User: A glutamate stands out as the only charged residue at this site on the DUF1659 domain-containing protein from Savagea. The binder is a nanobody, numbered sequentially along its chain.

Target: MMQFHFKRQTLKCTYENGLNDEGKEVFRSKTYANVNPEADAKSLRQVANALFSLSERALFQVETSQTSEIY

Starting binder: QVQLQESGGGLVQAGGSLRLSCAASERISSFFLMGWFRQGPGKEREFAAAILTIIGKTYYADSVKGRFTISRDNDKNTVYLQMNSLKPDDTAVYYCAATTRVSRRAIRSPNEYSYWGQGTQVTVSS

Folding the sequences together gives this model.
């Protein structure tokens, strides 16, 4: 029976990064490697919110990505 | 009931190294933060290092940056403090602490940590 075998998980936080020369909003991302795969969506969101709670840069989007090998 | 157990303390000469361990009674992913605080003779308990247990991001007091390294092992439910280039001023009781409170203030503030170990003595001789 073929199965998914966990390899890694990342957490990508996209945030506002000021205005460009035209006055339009610029976004940037920070990616955290080595995310504990036991973490659920609530925990991941809470961590992301805490990381940006003191920042002047507003958190825009939170994504997670898991990579698995199939065999 | 959450329990934290420190080990690895002892007597070491200045310039030497020690590795502290803190074993948790449950999965460390259930905490927001785990960290190390220390209390030297006649001093207040002070922050040394912390790790966000889910993503592995680390924080250090200025006095230990570059010399101390905090790390985690998710499978062993353990957080480590590798202490290198030890100085007599590093002499203290080192406490492991953890919290489930999701707060930026919690990182460096002992009042925000809910669970504490009994402490392990580190003594650095000249």
């Amino acid at each position: 029976m073929m199965q998914f075998h966990f390899k890694r998980q990342t957490l990508k936080c996209t945030y506002e990064n000021g205005l460009n020369d035209e006055g339009k909003e610029v976004f940037r991302s920070k990616t955290y490697a080595n995310v504990n795969p036991e973490a659920d969506a609530k925990s991941l969101r809470q961590v992301a919110n805490a990381l940006f709670s003191l920042s002047e840069r507003a958190l825009f989007q939170v994504e997670t990505s898991q990579t698995s090998e199939i065999y | 009931q959450v329990q934290l157990q420190e080990s690895g303390g002892g007597l070491v000469q200045a310039g030497g190294s020690l590795r502290l361990s803190c074993a948790a009674s449950e999965r460390i992913s259930s905490f927001f933060l785990m960290g190390w605080f220390r209390q030297g003779p006649g001093k207040e308990r002070e922050f040394a290092a912390a790790i966000l247990t889910i993503i592995g991001k680390t924080y250090y007091a200025d006095s230990v940056k570059g010399r101390f390294t905090i790390s985690r092992d998710n499978d062993k439910n353990t957080v480590y403090l590798q202490m290198n280039s030890l100085k007599p001023d590093d002499t203290a009781v080192y406490y492991c602490a953890a919290t489930t409170r999701v707060s930026r203030r919690a990182i460096r503030s002992p009042n925000e940590y809910s669970y504490w170990g009994q402490g392990t003595q580190v003594t650095v001789s000249s």

How do they meet?

Advisor: All structures and outcomes here are computed, and none has been checked by experiment. The glutamate, target E38, lies in a loop and forms a salt bridge with binder R27 and a hydrogen bond with S29, both in CDR1. Binder F32, I54, I55, V102 and R104 lie along a target helix running through V47, A50 and L51. Framework residues R72 and N74 hydrogen-bond to the target's N34 backbone and N36, respectively.

Each trial changes the template, meaning the best design so far, and is compared with it.

User: What does S29→F/I54→L do to the interaction?

Advisor: It is predicted to loosen it. In the template, binder S29 bonds to target E38, while I54 in CDR2 shares a backbone hydrogen bond with target N36 and nestles against A39, S43 and V47. The variant cannot be placed reliably, so its contacts are unknown. Either the bulky ring or leucine's different branching could be responsible.

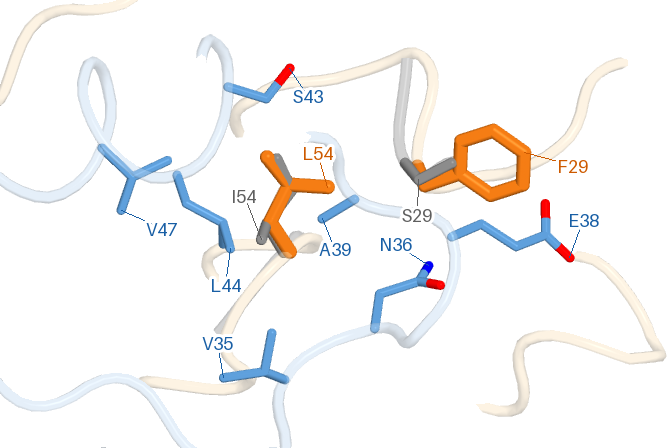
S29→F/I54→L near target N36, E38 and V47, with old side chains gray, new ones orange and target residues blue. These views use one predicted model apiece and draw its polar contacts as dashes; the description keeps to bonds found in a majority of the models.

User: What happens to affinity with I54→V/I55→R?

Advisor: Predicted affinity falls sharply, again without a trustworthy pose. Binder I55 normally rests against target Y32, V47 and L51. Arginine would bring a charge into that greasy patch, a plausible cost, though this trial cannot separate it from the shortening at 54.

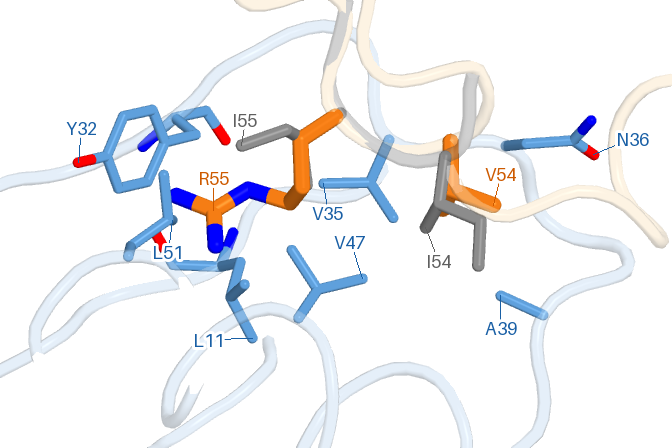
I54→V/I55→R laid onto the template's pose, near target Y32, V47 and L51.

User: Is I54→N alone predicted to strengthen or weaken binding?

Advisor: It is predicted to weaken it greatly, and the variant's position is uncertain. Asparagine is close to isoleucine in size but polar, which suggests that the surface around target A39 and V47 needs a hydrophobic partner.

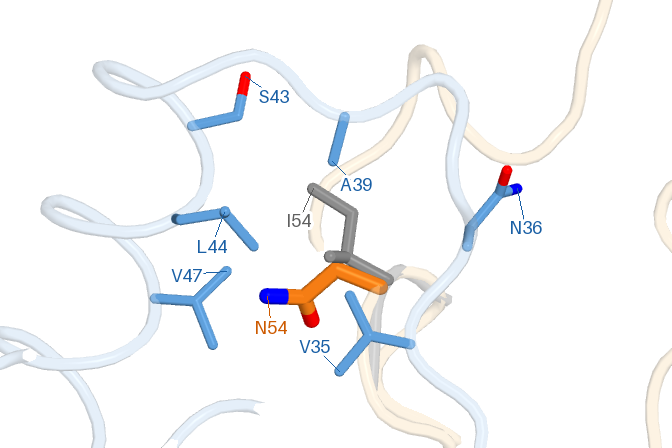
I54→N laid onto the template's pose, near target A39, S43 and V47.

User: What is your best estimate for R104→M?

Advisor: It strengthens binding, by this estimate. In CDR3, the arginine leans on target A50, whereas methionine reaches both A50 and L51. A long, uncharged side chain probably suits this nonpolar end of the helix better. Although binder I54 loses its contact with target S43, the variant becomes the template.

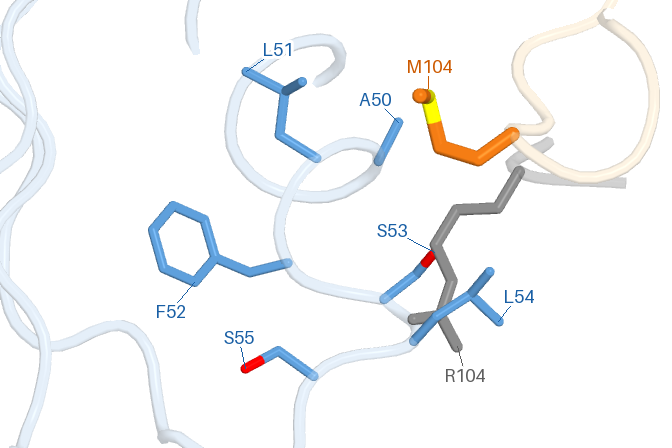
R104→M beside target A50, L51 and L54.

User: How does S114→N affect the interaction?

Advisor: The predicted interaction holds. Neither serine nor asparagine at this CDR3 position keeps in touch with the target, and the template retains S114.

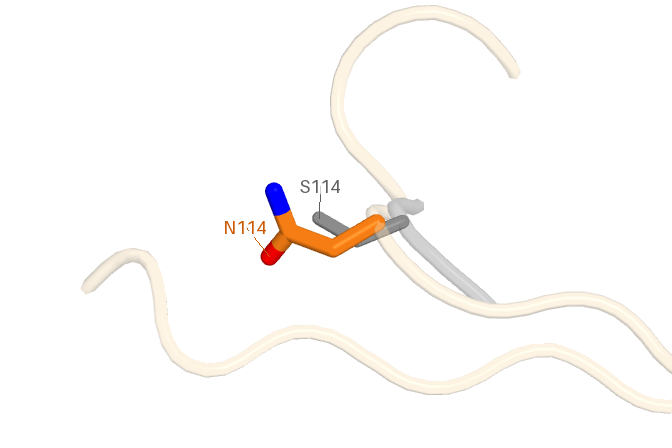
S114→N, with no target residue close enough to be drawn.

User: Where does affinity go with V102→A/R105→S?

Advisor: Predicted affinity holds steady. In this template, binder V102 only grazes target Q46 and A50, and alanine still brushes A50. Serine gives up R105's faint contact with target L54, while binder I54 regains target S43. These CDR3 side chains seem to contribute little, and the template stays as it is.

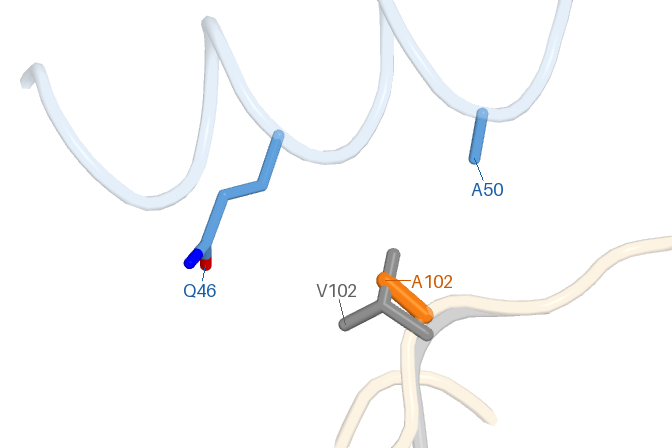
V102→A beside target Q46 and A50.

User: Does F32→Y/M34→I strengthen or weaken binding?

Advisor: It is predicted to weaken it. Binder F32 in CDR1 covers target V47 and A50, but tyrosine keeps only V47. Its hydroxyl may sit poorly on that nonpolar face. Binder position 34 makes no lasting target contact with either residue, though an effect through the fold remains possible.

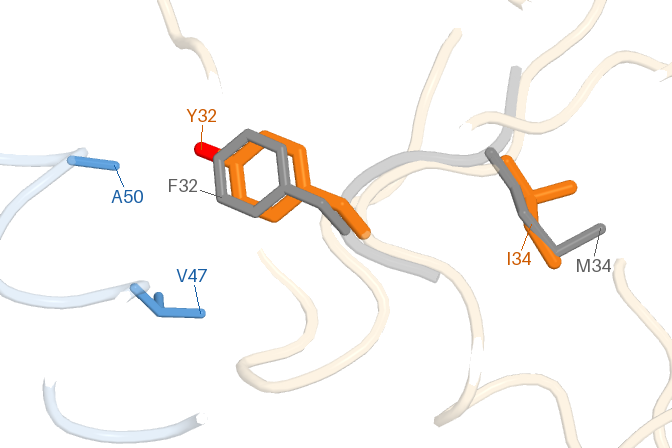
F32→Y/M34→I, with target V47 and A50.

User: How would you estimate S29→A/K57→L?

Advisor: Binding strengthens, by this estimate. Binder A29 rests against target E38 in place of serine's hydrogen bond. In CDR2, K57 only skims target Y32 and L51, whereas leucine settles against the Y32 ring. Both changes replace polar groups with nonpolar packing, and either could supply the gain. Both join the template.

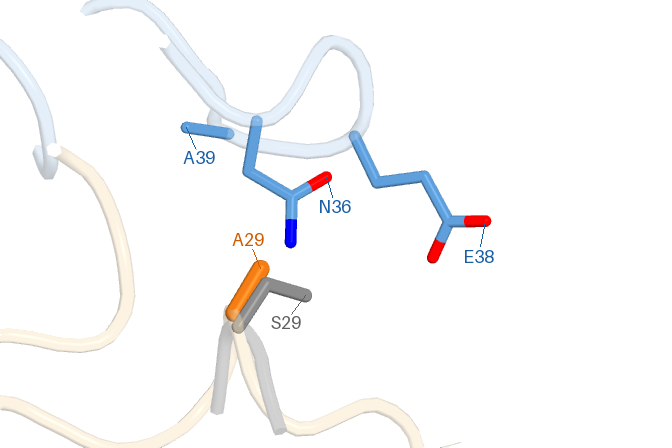
S29→A beside target N36, E38 and A39.

User: What does I54→V/R105→M do to the interaction?

Advisor: Nothing notable, according to the prediction. Binder V54 keeps the backbone bond to target N36 and the packing on A39 and V47, losing S43. M105 meets target L54 more lightly than arginine does. Elsewhere, binder A29 gains target N36, and binder D75 comes near the like-charged E38.

The template is unchanged. Valine's acceptability here points toward I55→R as the trouble in the earlier pair, although the background differs.

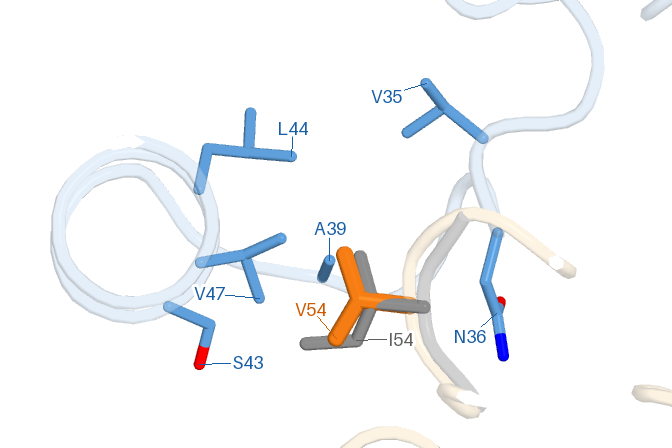
I54→V beside target N36, A39 and V47.

User: What happens to affinity when A29→G/L52→E is introduced?

Advisor: Predicted affinity falls. Glycine leaves target E38 and just brushes N36. In CDR2, L52's slight contact with target L51 gives way to a glutamate against V47, probably a poor place for charge. Binder I55 picks up target L11, but binder R27, F32 and I54 lose their packing on target E38, A50 and A39, respectively. The blame cannot be divided between the changes.

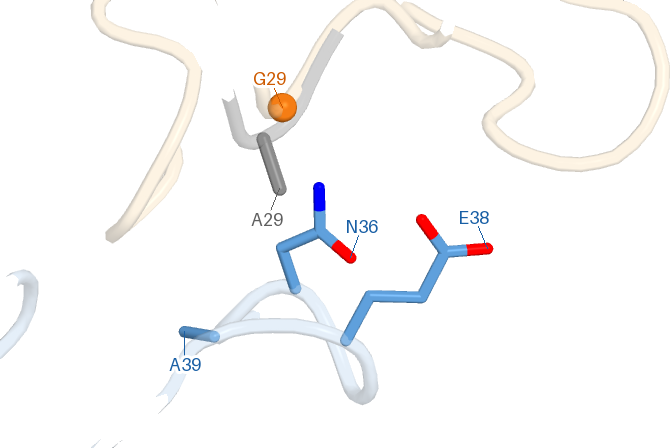
A29→G beside target N36, E38 and A39.

User: Is F32→Y/L57→F predicted to strengthen or weaken binding?

Advisor: It is predicted to weaken it substantially. The binder's new tyrosine still covers target V47 and A50, and F57 still meets the target's Y32, so the contacts do not explain the drop. Both trials with tyrosine at binder position 32 fare worse, but neither isolates it.

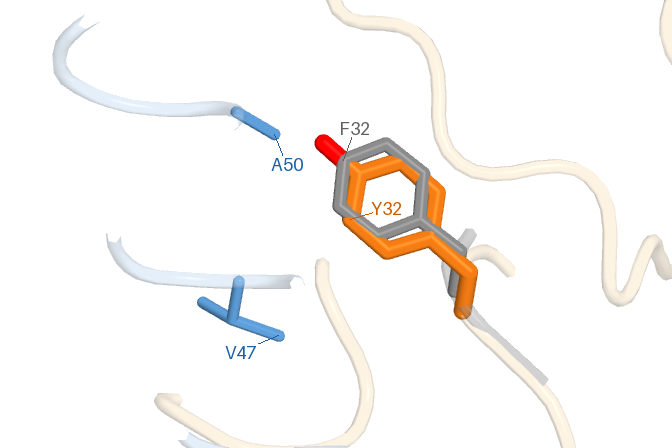
F32→Y beside target V47 and A50.

User: What is your estimate for L33→A/M104→R?

Advisor: It weakens binding, by this estimate. Binder M104 now spans target A50, L51 and L54. Arginine hydrogen-bonds to the L51 backbone but packs only against L51, and the bond apparently does not repay the lost nonpolar coverage. Binder position 33 in CDR1 has no stable target contact before or after, though it could act indirectly.

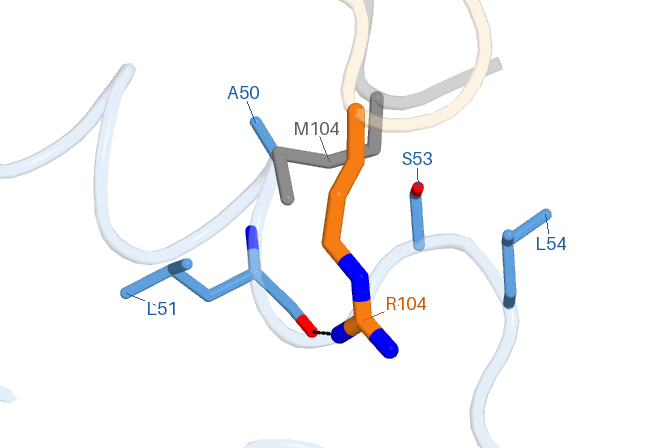
M104→R beside target A50, L51 and L54.

User: How does the interaction respond to M104→G/R108→T?

Advisor: It loosens greatly in the prediction. Glycine has no side chain to cover target A50, L51 and L54, and retains only glancing contact with A50 and L54. Binder V102 moves onto A50, evidently without compensating. Neither residue at CDR3 position 108 engages the target consistently, so losing methionine is the likelier cause.

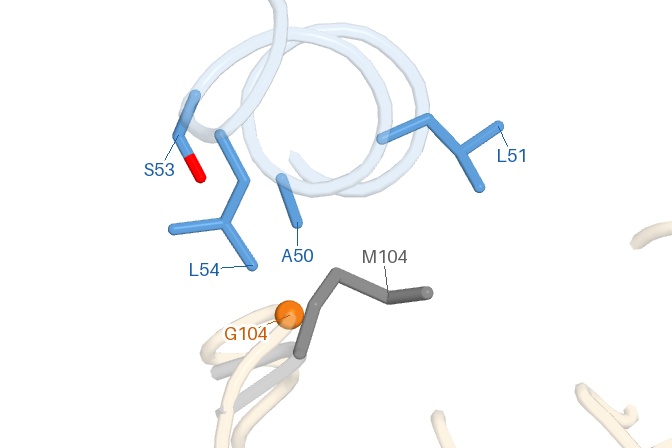
M104→G beside target A50, L51 and L54.

User: What does A29→P/F32→E do to affinity?

Advisor: Predicted affinity falls steeply. Binder P29 loses hold of target E38, and E32 abandons target V47 and A50, merely skimming S43 and Q46. Binder R27 also loses its packing and salt bridge with E38, and N74 its hydrogen bond to target N36. Proline may distort CDR1, while glutamate replaces a hydrophobic ring with a charge. Either could be costly.

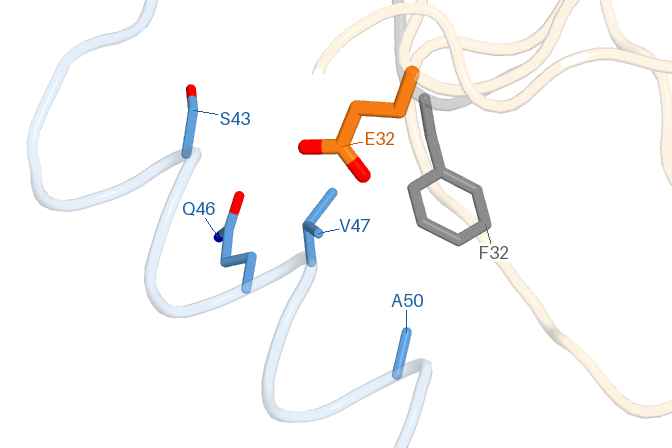
F32→E beside target S43, Q46, V47 and A50.

User: Would A29→S/M104→S strengthen or weaken binding?

Advisor: It is predicted to weaken it. Binder S29 restores the hydrogen bond to target E38, but S104 hardly reaches target A50, S53 and L54. Packing also disappears between binder R27 and E38, and between binder I55 and target L51. Serine seems too short and polar to replace methionine, though both changes may contribute.

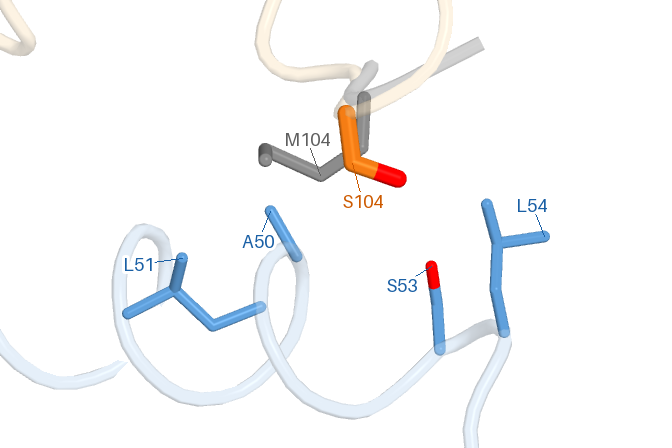
M104→S beside target A50, L51, S53 and L54.

User: What is your best estimate for A29→S/M104→R?

Advisor: Binding weakens, by this estimate. Binder S29 again bonds to target E38, while R27 loses its packing there. R104 lies against target A50 and L51 and bonds to the L51 backbone, but lacks methionine's contact with target L54. Extra hydrogen bonds do not appear to make up for the lost packing.

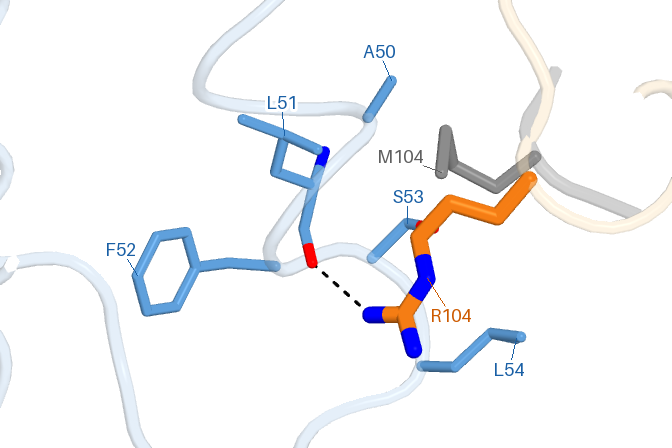
M104→R beside target A50, L51 and L54.

User: What does R27→L/L33→S do to the interaction?

Advisor: It is predicted to tighten it. Binder L27 stays against target E38 but gives up the salt bridge, and binder A29 gains packing on target N36 and A39. Position 33 still has no persistent target contact. CDR1 may settle more snugly on the target loop, though neither change can take sole credit. Both enter the template.

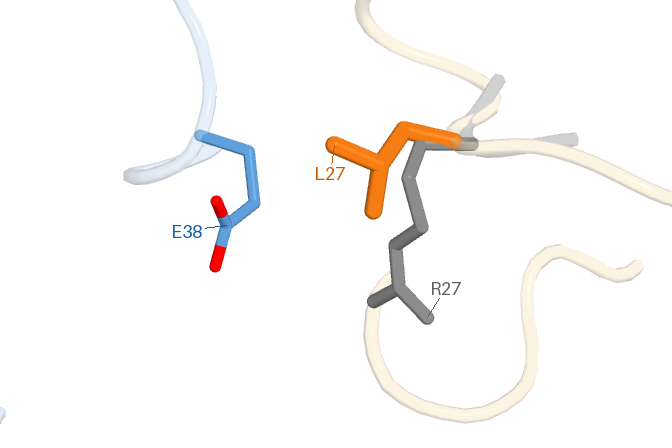
R27→L beside target E38.

User: Which design comes out best overall?

Advisor: The one carrying R27→L/S29→A/L33→S/K57→L/R104→M. Its predicted binding is far better than that of the starting design, with moderate confidence in the modelled interface.

Final binder: QVQLQESGGGLVQAGGSLRLSCAASELIASFFSMGWFRQGPGKEREFAAAILTIIGLTYYADSVKGRFTISRDNDKNTVYLQMNSLKPDDTAVYYCAATTRVSMRAIRSPNEYSYWGQGTQVTVSS

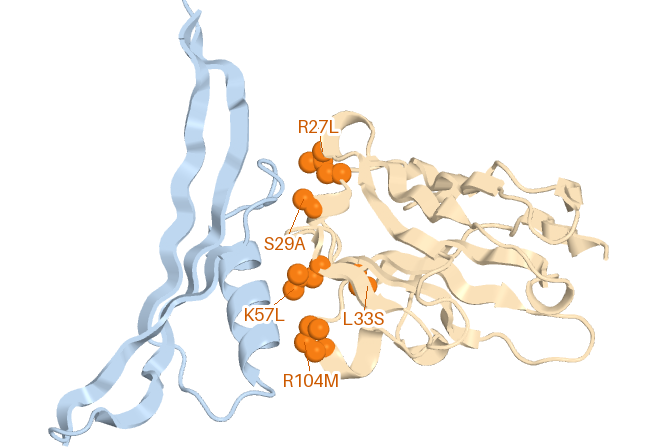
The whole final complex, with the target pale blue, the binder pale orange and side chains that differ from the start as orange spheres.

User: What does this target want from a binder?

Advisor: The predictions favor nonpolar coverage of the target's V47, A50 and L51 and the nearby Y32 and L54. On the binder, that means phenylalanine at 32, isoleucine or possibly valine at 54, isoleucine at 55, leucine at 57 and methionine at 104. The evidence is cleanest at 54 and 104, where single changes isolate the effect.

Against the target's N36 to A39 loop, they favor binder L27 and a small A29, with no need for a salt bridge to E38. The best design keeps hydrogen bonds from the I54 backbone and N74 to target N36, and from R72 to the target's N34 backbone. Binder positions 102, 105 and 114 look tolerant.

The predictions argue against asparagine at binder position 54 and against arginine or very small residues at 104. Judging only from paired changes, they also disfavor charge at 32, 52 or 55, tyrosine at 32, phenylalanine at 57, and phenylalanine, glycine or proline at 29.